Minibinder designs against PqqD

The target is coenzyme PQQ synthesis protein D (PqqD) from Lachnospiraceae.

Target sequence: MLVKRIRLKPGYVLLEMGGEFNIFSEADKMNGSLVCMPSINELGIALWALMEKGVDCEGLIRYTMERNGIDEEEAELDVGEFLAKLIHAGIVDCDK

Starting binder sequence: SSFAERIHSLVVAIIQNNQKIFKNNPAVQKAIQKVLDEAEDIKKKKLSKKELRKLIQDFIQVLQEIKKEHPENEGILELLIEFLQSMKKKLQ

In silico complex, binder last:
């Protein structure tokens, strides 16, 4: 199975602005600017909420399978695409 | 197949979205460009599972080299490597 523990770094929030959901840094008072992740779809919103509760990769995949009625292979790709965006933005940590 | 095409697109996206990790080493940048060229070549020839597994393995090897040179990025690079290993396995 995939990596055991991915978690959100503290100080980031998902907010709706103008009909789009974006991630903001609470700690970046100099800019007040968006983290570099311009759009989050409905699945991403749900996955974010689960990550805030400490759900690991396996749980995210199972949730996606159930939510979207898709098999594990497709769900792993969907979750992977979301996580790659978070990794790019530098807002996740990976523990053993 | 549709699954193989999605994996190919995800691998390319990972490379493109994470170029900041790669930008400070010309040898690494050159190796990354070779992986991107390989990705384009196999797409032109109709994407096969065998060639896609090789692409993923080549990318993993580059990420492992970067990990040795940039220990500050070890956690993220290990995450990417483990994810790519999982994708390669599913292409058997």
């Amino acid at each position: 199975m995939l990596v055991k523990r991915i978690r959100l770094k503290p100080g980031y929030v998902l907010l709706e602005m103008g009909g789009e959901f974006n991630i903001f840094s609470e700690a970046d008072k100099m800019n007040g600017s968006l983290v570099c992740m311009p759009s989050i779809n409905e699945l991403g919103i749900a996955l974010w909420a689960l990550m805030e509760k400490g759900v690991d990769c396996e749980g995210l995949i199972r949730y996606t399978m159930e939510r979207n009625g898709i098999d594990e292979e497709e769900a792993e790709l969907d979750v992977g695409e979301f996580l790659a965006k978070l990794i790019h933005a530098g807002i996740v940590d990976c523990d053993k | 197949s549709s699954f193989a095409e999605r994996i190919h697109s995800l691998v390319v996206a990972i490379i493109q979205n994470n170029q900041k990790i790669f930008k400070n080493n010309p040898a690494v940048q050159k190796a990354i460009q070779k992986v991107l060229d390989e990705a384009e070549d196999i797409k032109k020839k109709k994407l096969s599972k065998k060639e896609l597994r090789k692409l993923i393995q080549d990318f993993i090897q580059v990420l492992q080299e970067i990990k040795k040179e940039h220990p500050e990025n070890e956690g993220i690079l290990e995450l990417l490597i483990e994810f790519l290993q999982s994708m390669k396995k599913k292409l058997q």

All structures and binding effects here are computed rather than measured, so any of them may be mistaken.

According to the prediction, the L10S+L79I design binds more weakly than the starting binder, which remains the reference. Binder L10, on helix 1, lies against target E81, while L79, on helix 4, nestles among target V3, I6, I87 and C94. Serine gives up nonpolar surface and isoleucine branches closer to the backbone, so either could loosen the fit. The variant has no reliable pose to check this against.

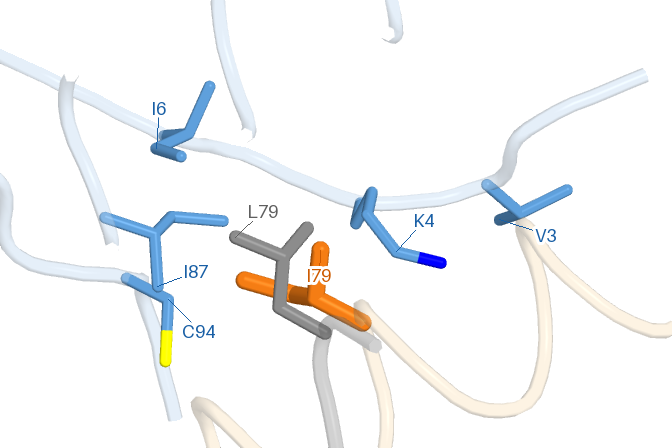
L79I beside target V3, I6, I87 and C94, with the old side chain gray, the new one orange and target residues blue. The close-ups each come from a single predicted structure, whose polar contacts are dashed; some don't hold up in repeat predictions, and the text doesn't count them.

L80N+F83I+S86D is a predicted loss for binding and is dropped. On binder helix 4, L80 grazes target I87, F83 rests on target L2 and G80, and S86 hydrogen-bonds to target E76. No dependable complex emerges. Plausibly, isoleucine cannot cover the surface that glycine leaves open to a flat ring, aspartate repels E76, or asparagine weakens the helix's nonpolar face.

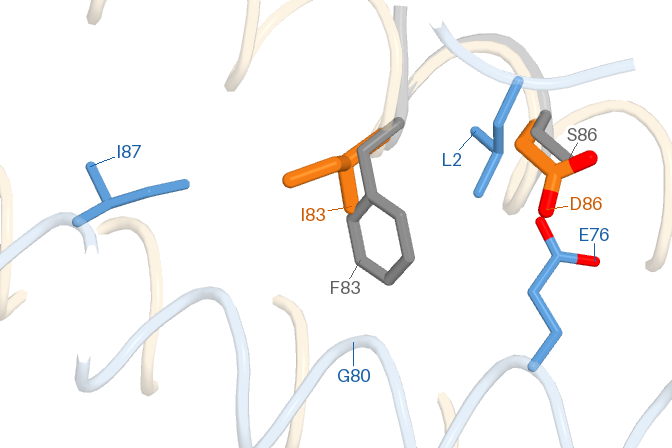
F83I and S86D laid onto the earlier pose, near target L2, E76 and G80.

Next comes R6K+N18A, which is expected to impair binding and is not kept. Binder R6, on helix 1, lies along target L77 and forms salt bridges with target D78 and E81, whereas binder N18 has no steady partner. Lysine keeps the charge but lacks arginine's broad guanidinium group, which suits neighboring carboxylates. That makes R6K the likelier cause, though the variant's placement is uncertain.

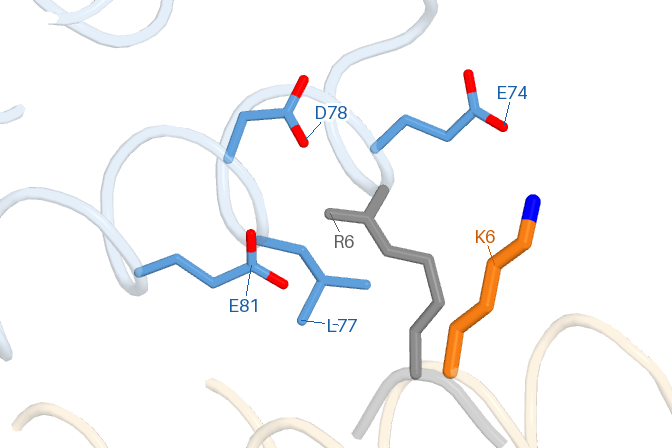
R6K laid onto the earlier pose, near target L77, D78 and E81.

With L10Y+L79Y+K90H, the binder is modelled to bind more weakly than the reference, which stands. Tyrosines may be too bulky where the binder's leucines meet target E81 and the nonpolar patch around target I87. Binder K90, late in helix 4, touches target E73 and pairs with target E76, a role that the shorter, mostly uncharged histidine probably fills poorly. The new contacts cannot be read with confidence.

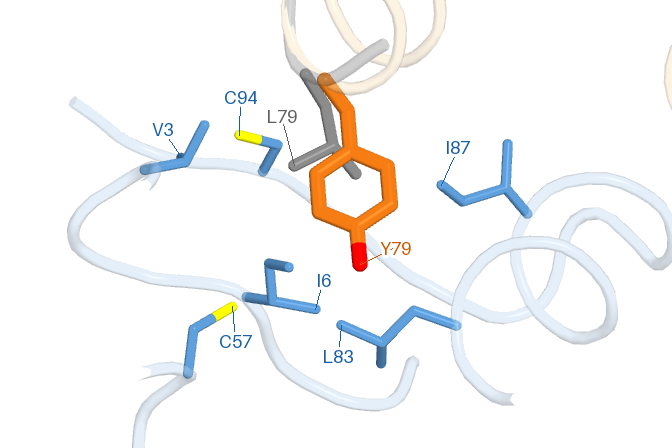
L79Y laid onto the earlier pose, near target V3, I6, I87 and C94.

Within the binder, L79I+E82I lowers the computed affinity and is set aside. Both positions are on helix 4 and touch target V3, with binder L79 also reaching target I6, I87 and C94. Extra nonpolar character near this patch might seem useful, yet no clear pose results. L79I now appears in two weaker designs, suggesting that leucine's shape matters, although each includes another swap.

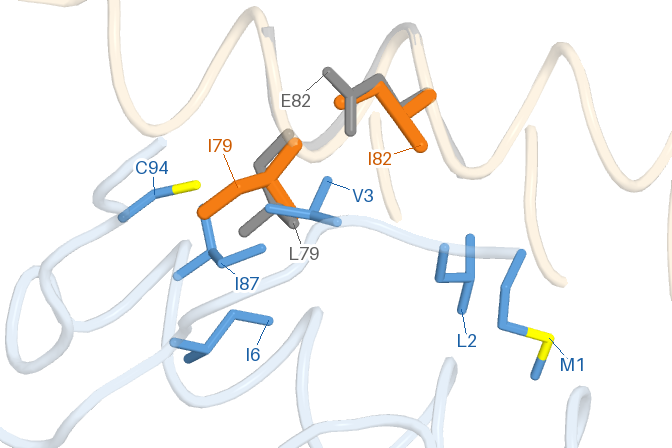
L79I and E82I laid onto the earlier pose, near target V3, I6, I87 and C94.

The I14A+G75K complex is predicted to be less tight than the reference and goes no further. Binder I14, on helix 1, only brushes target A84, and binder G75, on helix 4, only brushes target C94. Alanine could leave a gap or lysine could crowd the site, but such light contacts explain little, and the variant's pose is unresolved.

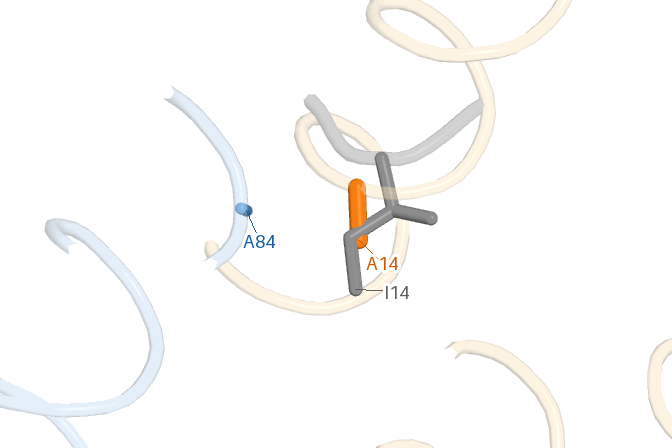
I14A laid onto the earlier pose, near target A84.

The prediction has N17E+D41E binding better than the reference, and this design takes its place. On binder helix 1, E17 lies against target H88 as the asparagine did, while position 41, on helix 2, stays off the target. Elsewhere, binder I14 and N18 gain packing and a hydrogen bond, respectively, with H88, and binder L80 settles on target I87. Binder S86 loses its hydrogen bond to target E76, and binder M87 eases off target L77. Closer seating around H88 may outweigh those losses.

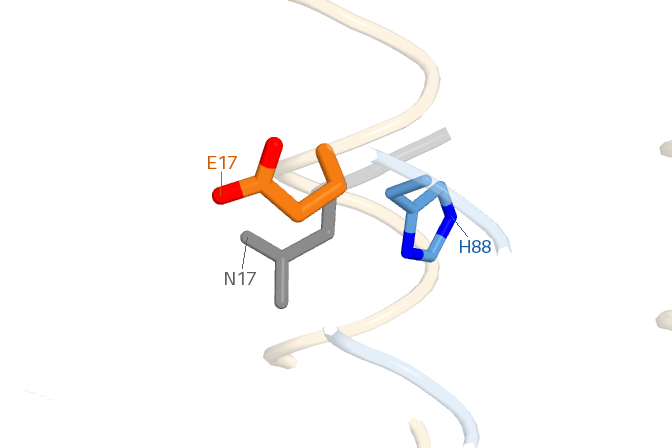
N17E beside target H88.

E17I+L79P is a large predicted loss for binding, so the reference is unchanged. Isoleucine removes the binder's polar group beside target H88, and proline replaces a leucine resting on target I87 and C94. Proline lacks the backbone NH that a helix needs, so distortion of helix 4 is the most plausible explanation, although the modelled complex is too uncertain to confirm it.

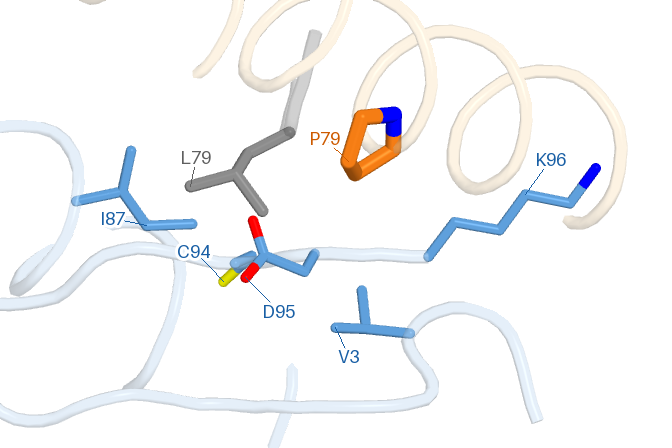
L79P near target V3, I87 and C94.

R6S+F83Y is expected to impair binding severely and is discarded. Serine at binder position 6 has neither the charge to pair with target D78 and E81 nor the length to cover target L77. Tyrosine keeps the ring at binder position 83 but adds a hydroxyl near target L2 and G80, where it may find no partner. The variant yields no trustworthy pose.

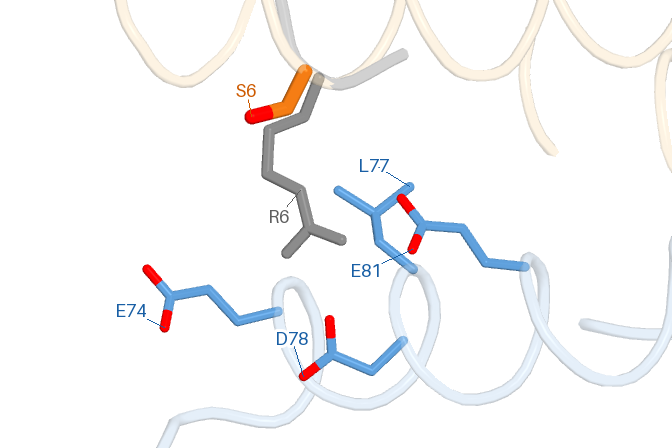
R6S laid onto the earlier pose, near target L77, D78 and E81.

With R6F+I14Q+M87F, modelled binding is far weaker, and the reference holds. Phenylalanine at binder position 6 could cover target L77 but cannot form arginine's salt bridges. Glutamine puts a polar group where binder I14 meets target A84 and H88, and a rigid ring replaces flexible binder M87 at the edge of L77. With no settled pose, none of these can be singled out.

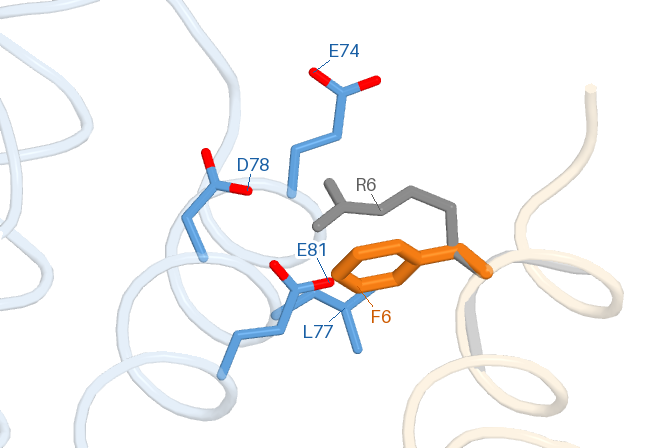
R6F laid onto the earlier pose, near target L77, D78 and E81.

The F3L+N18A change sharply decreases predicted affinity and is not carried forward. Binder F3, at the start of helix 1, covers target E73 and L77, and binder N18 now hydrogen-bonds to target H88. Leucine offers less surface and alanine cannot make that bond, so the helix may lose its hold at both places. The variant cannot be placed reliably.

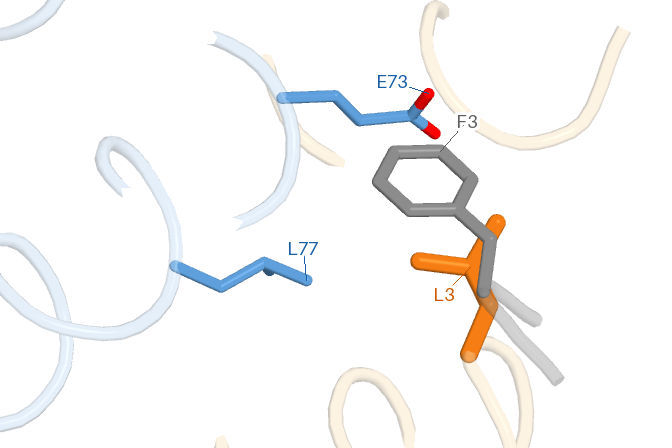
F3L near target E73 and L77.

The E17G+K90R complex is computed to be tighter and becomes the reference. Binder G17 hydrogen-bonds to target H88 through its backbone, replacing side-chain packing. Binder R90 keeps the lysine's salt bridge to target E76, adds one to target E72 and lies against target E73, as suits a guanidinium group among acids. The pose shifts: binder L10 reaches target G80, binder I76 meets target D93 and binder S86 regains E76, while binder N18 and L80 lose contact with H88. Either swap could drive the gain.

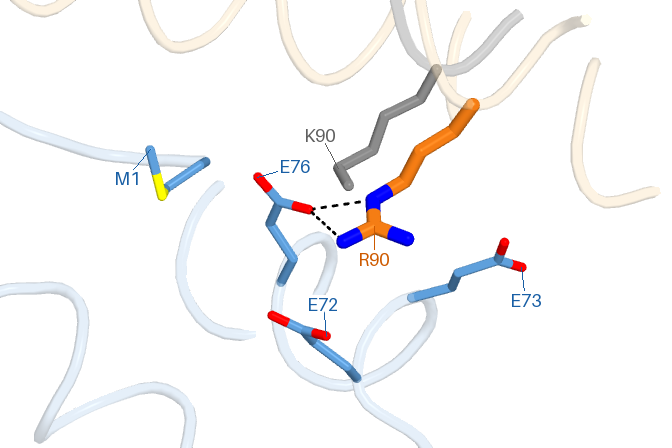
K90R among target E72, E73 and E76.

According to the prediction, I21V+E78S binds about as well as the reference, which is retained. Binder position 21, on helix 1, trades a glancing contact with target I87 for one with target H88. On helix 4, serine gives up binder E78's packing and salt bridge with target K4, while binder L79 gains target V3, and binder E82 gains target L2 and a hydrogen bond to V3's backbone. The salt bridge seems dispensable, or these contacts compensate.

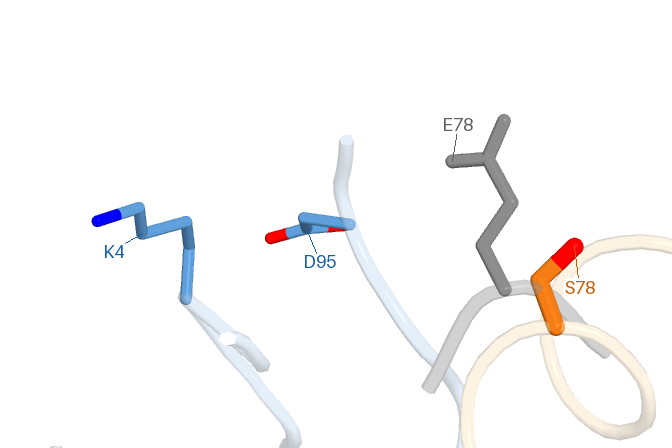
E78S near target K4 and D95.

K20Q+N25D+Q61E is a predicted gain for binding and is adopted as the reference. On binder helix 1, Q20 rests against target H88, which the lysine only skimmed. A neutral amide may sit more comfortably beside histidine than a positive charge does. Binder positions 25, in a loop, and 61, on helix 3, make no steady target contact before or after, but an indirect contribution is possible.

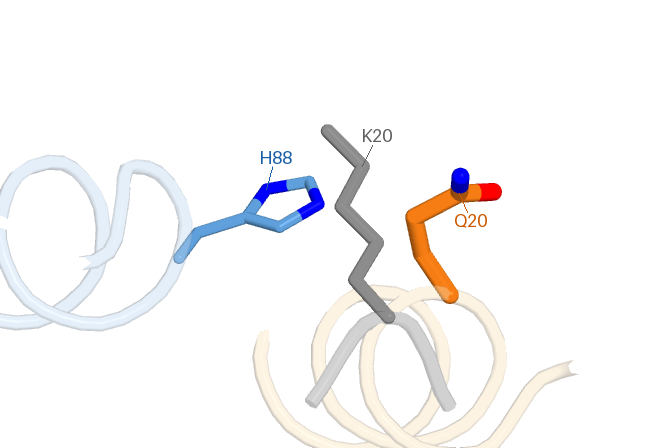
K20Q beside target H88.

F3L+L10D is expected to weaken binding greatly and is left behind. Leucine again shrinks the binder's cover over target E73 and L77. Binder L10 lies across target G80 and E81, so aspartate both removes nonpolar packing and brings a negative charge next to a glutamate. Repulsion is a reasonable inference, though the model finds no convincing arrangement.

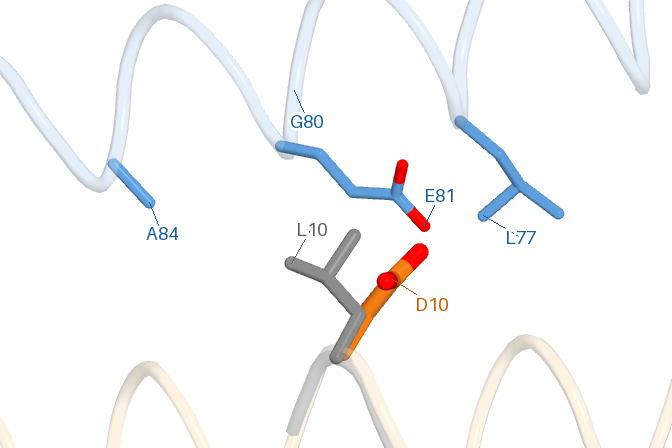
L10D laid onto the earlier pose, near target G80 and E81.

With R6N+L79V+S86V, the binder is modelled to bind far more weakly, and the reference stays. Asparagine cannot replace binder R6's salt bridges to target D78 and E81. Valine shortens binder L79, here lying against target K4 and I6, and at position 86 it removes the hydroxyl that bonds to target E76. Valine also favors helices less than leucine does. No firm pose separates these effects.

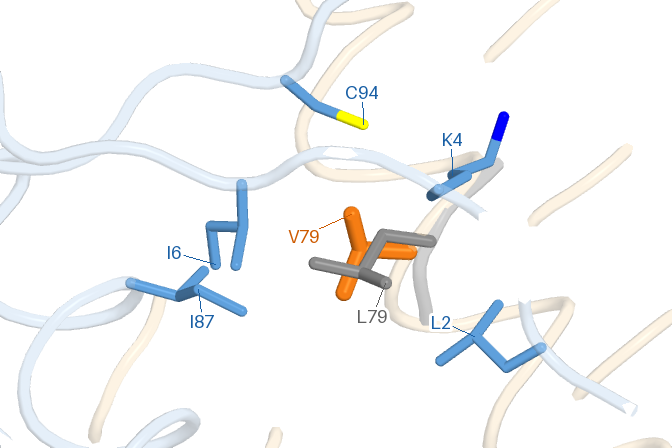
L79V laid onto the earlier pose, near target K4, I6, I87 and C94.

Within the binder, R6K+E82D+R90K cuts computed affinity steeply and is not adopted. Every charge is preserved, but each side chain shortens. In the reference, binder R6 pairs with target D78 and E81, binder E82 with target K4, and binder R90 with target E72, E73 and E76. The variant's pose is uncertain, but the result suggests that reach and geometry matter beyond charge alone.

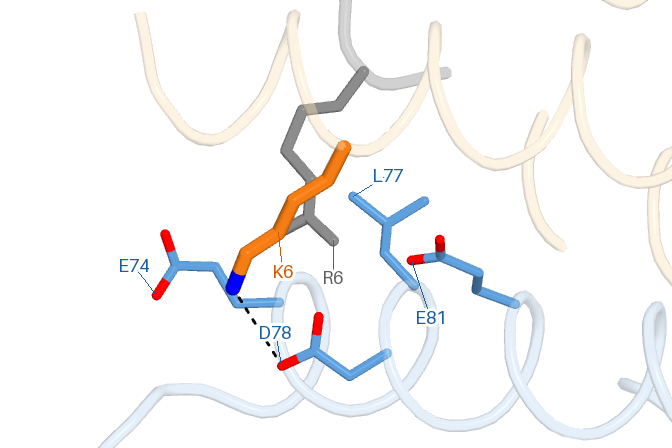
R6K near target L77, D78 and E81.

The H8K+V12I complex is predicted to be tighter, making it the new reference. Neither helix 1 position touches the target steadily, before or after. Binder I76 gains packing on target C94 and binder F83 on target E76, while binder R90 loses its salt bridge to target E72. Both new residues favor helices more than the old ones and might steady the binder, but the contacts do not directly explain the gain.

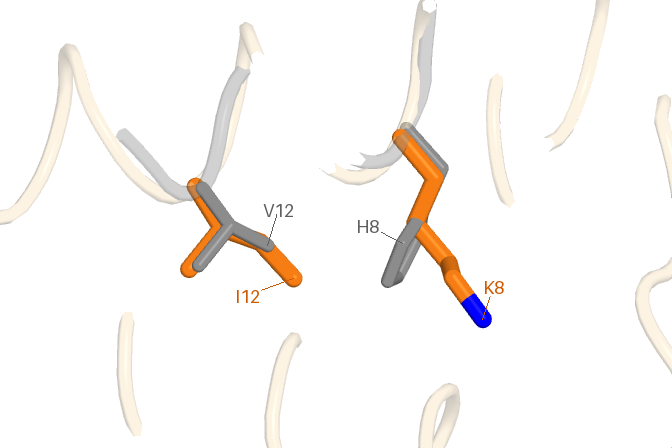
H8K and V12I, with no target residue close enough to be drawn.

The prediction has R6K+S9N binding far worse than the reference, which is kept. Binder K6 still lies on target L77 and pairs with target D78, but its other salt bridge moves from target E81 to E74. Binder F83 also loses target E76. Position 9 of the binder stays clear of the target in both forms. Losing arginine's link to E81 is a likely cause, although asparagine could also weaken helix 1.

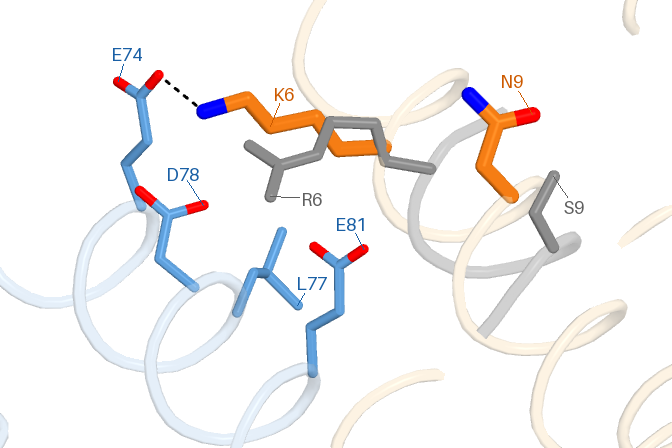
R6K and S9N, with target E74, L77, D78 and E81.

The best design overall carries H8K+V12I+N17G+K20Q+N25D+D41E+Q61E+K90R. It is predicted to bind far better than the starting binder, with a confidently modelled interface.

Final binder sequence: SSFAERIKSLVIAIIQGNQQIFKNDPAVQKAIQKVLDEAEEIKKKKLSKKELRKLIQDFIEVLQEIKKEHPENEGILELLIEFLQSMKKRLQ

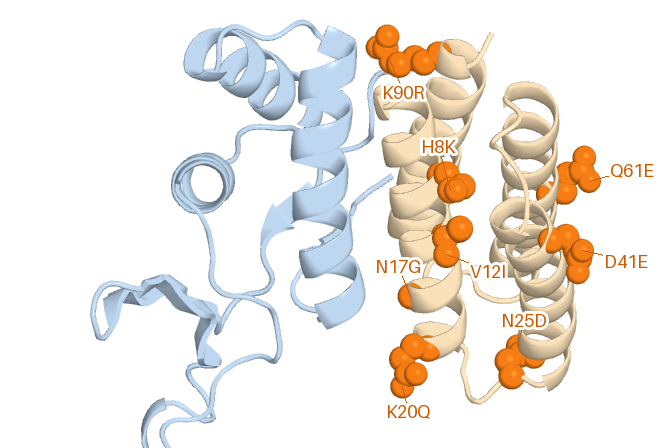
The whole final complex, with the target pale blue, the binder pale orange and side chains that differ from the start shown as orange spheres.

The predictions favor a binder whose helices 1 and 4 cover the target's acidic helix with nonpolar side chains flanked by arginines. On binder helix 1, F3 and I7 cover target L77, L10 spans target G80 and E81, and R6 pairs with target D78 and E81. Every design that replaces R6 fares worse, even with lysine. On binder helix 4, F83 and M87 pack over the stretch from target E76 to G80, while S86 supplies a hydroxyl and R90 a positive charge to E76. Binder I76 and L79 provide aliphatic packing around target I87 and C94, and L79 appears sensitive to both size and branching.

The edges look more adaptable. Binder E78 and E82 pair with target K96 and K4 in the final model, though E78 is replaced in one design without a net predicted cost. Glycine at binder position 17 and glutamine at 20 appear in improved designs, but their contacts with target H88 are not prominent in the final interface. Because every design combines swaps, these preferences remain inferences. The predictions argue against shrinking F3, replacing L10 or L79, altering the F83 ring, shortening the arginines, putting proline in helix 4, or setting new acidic side chains against target E76 and E81.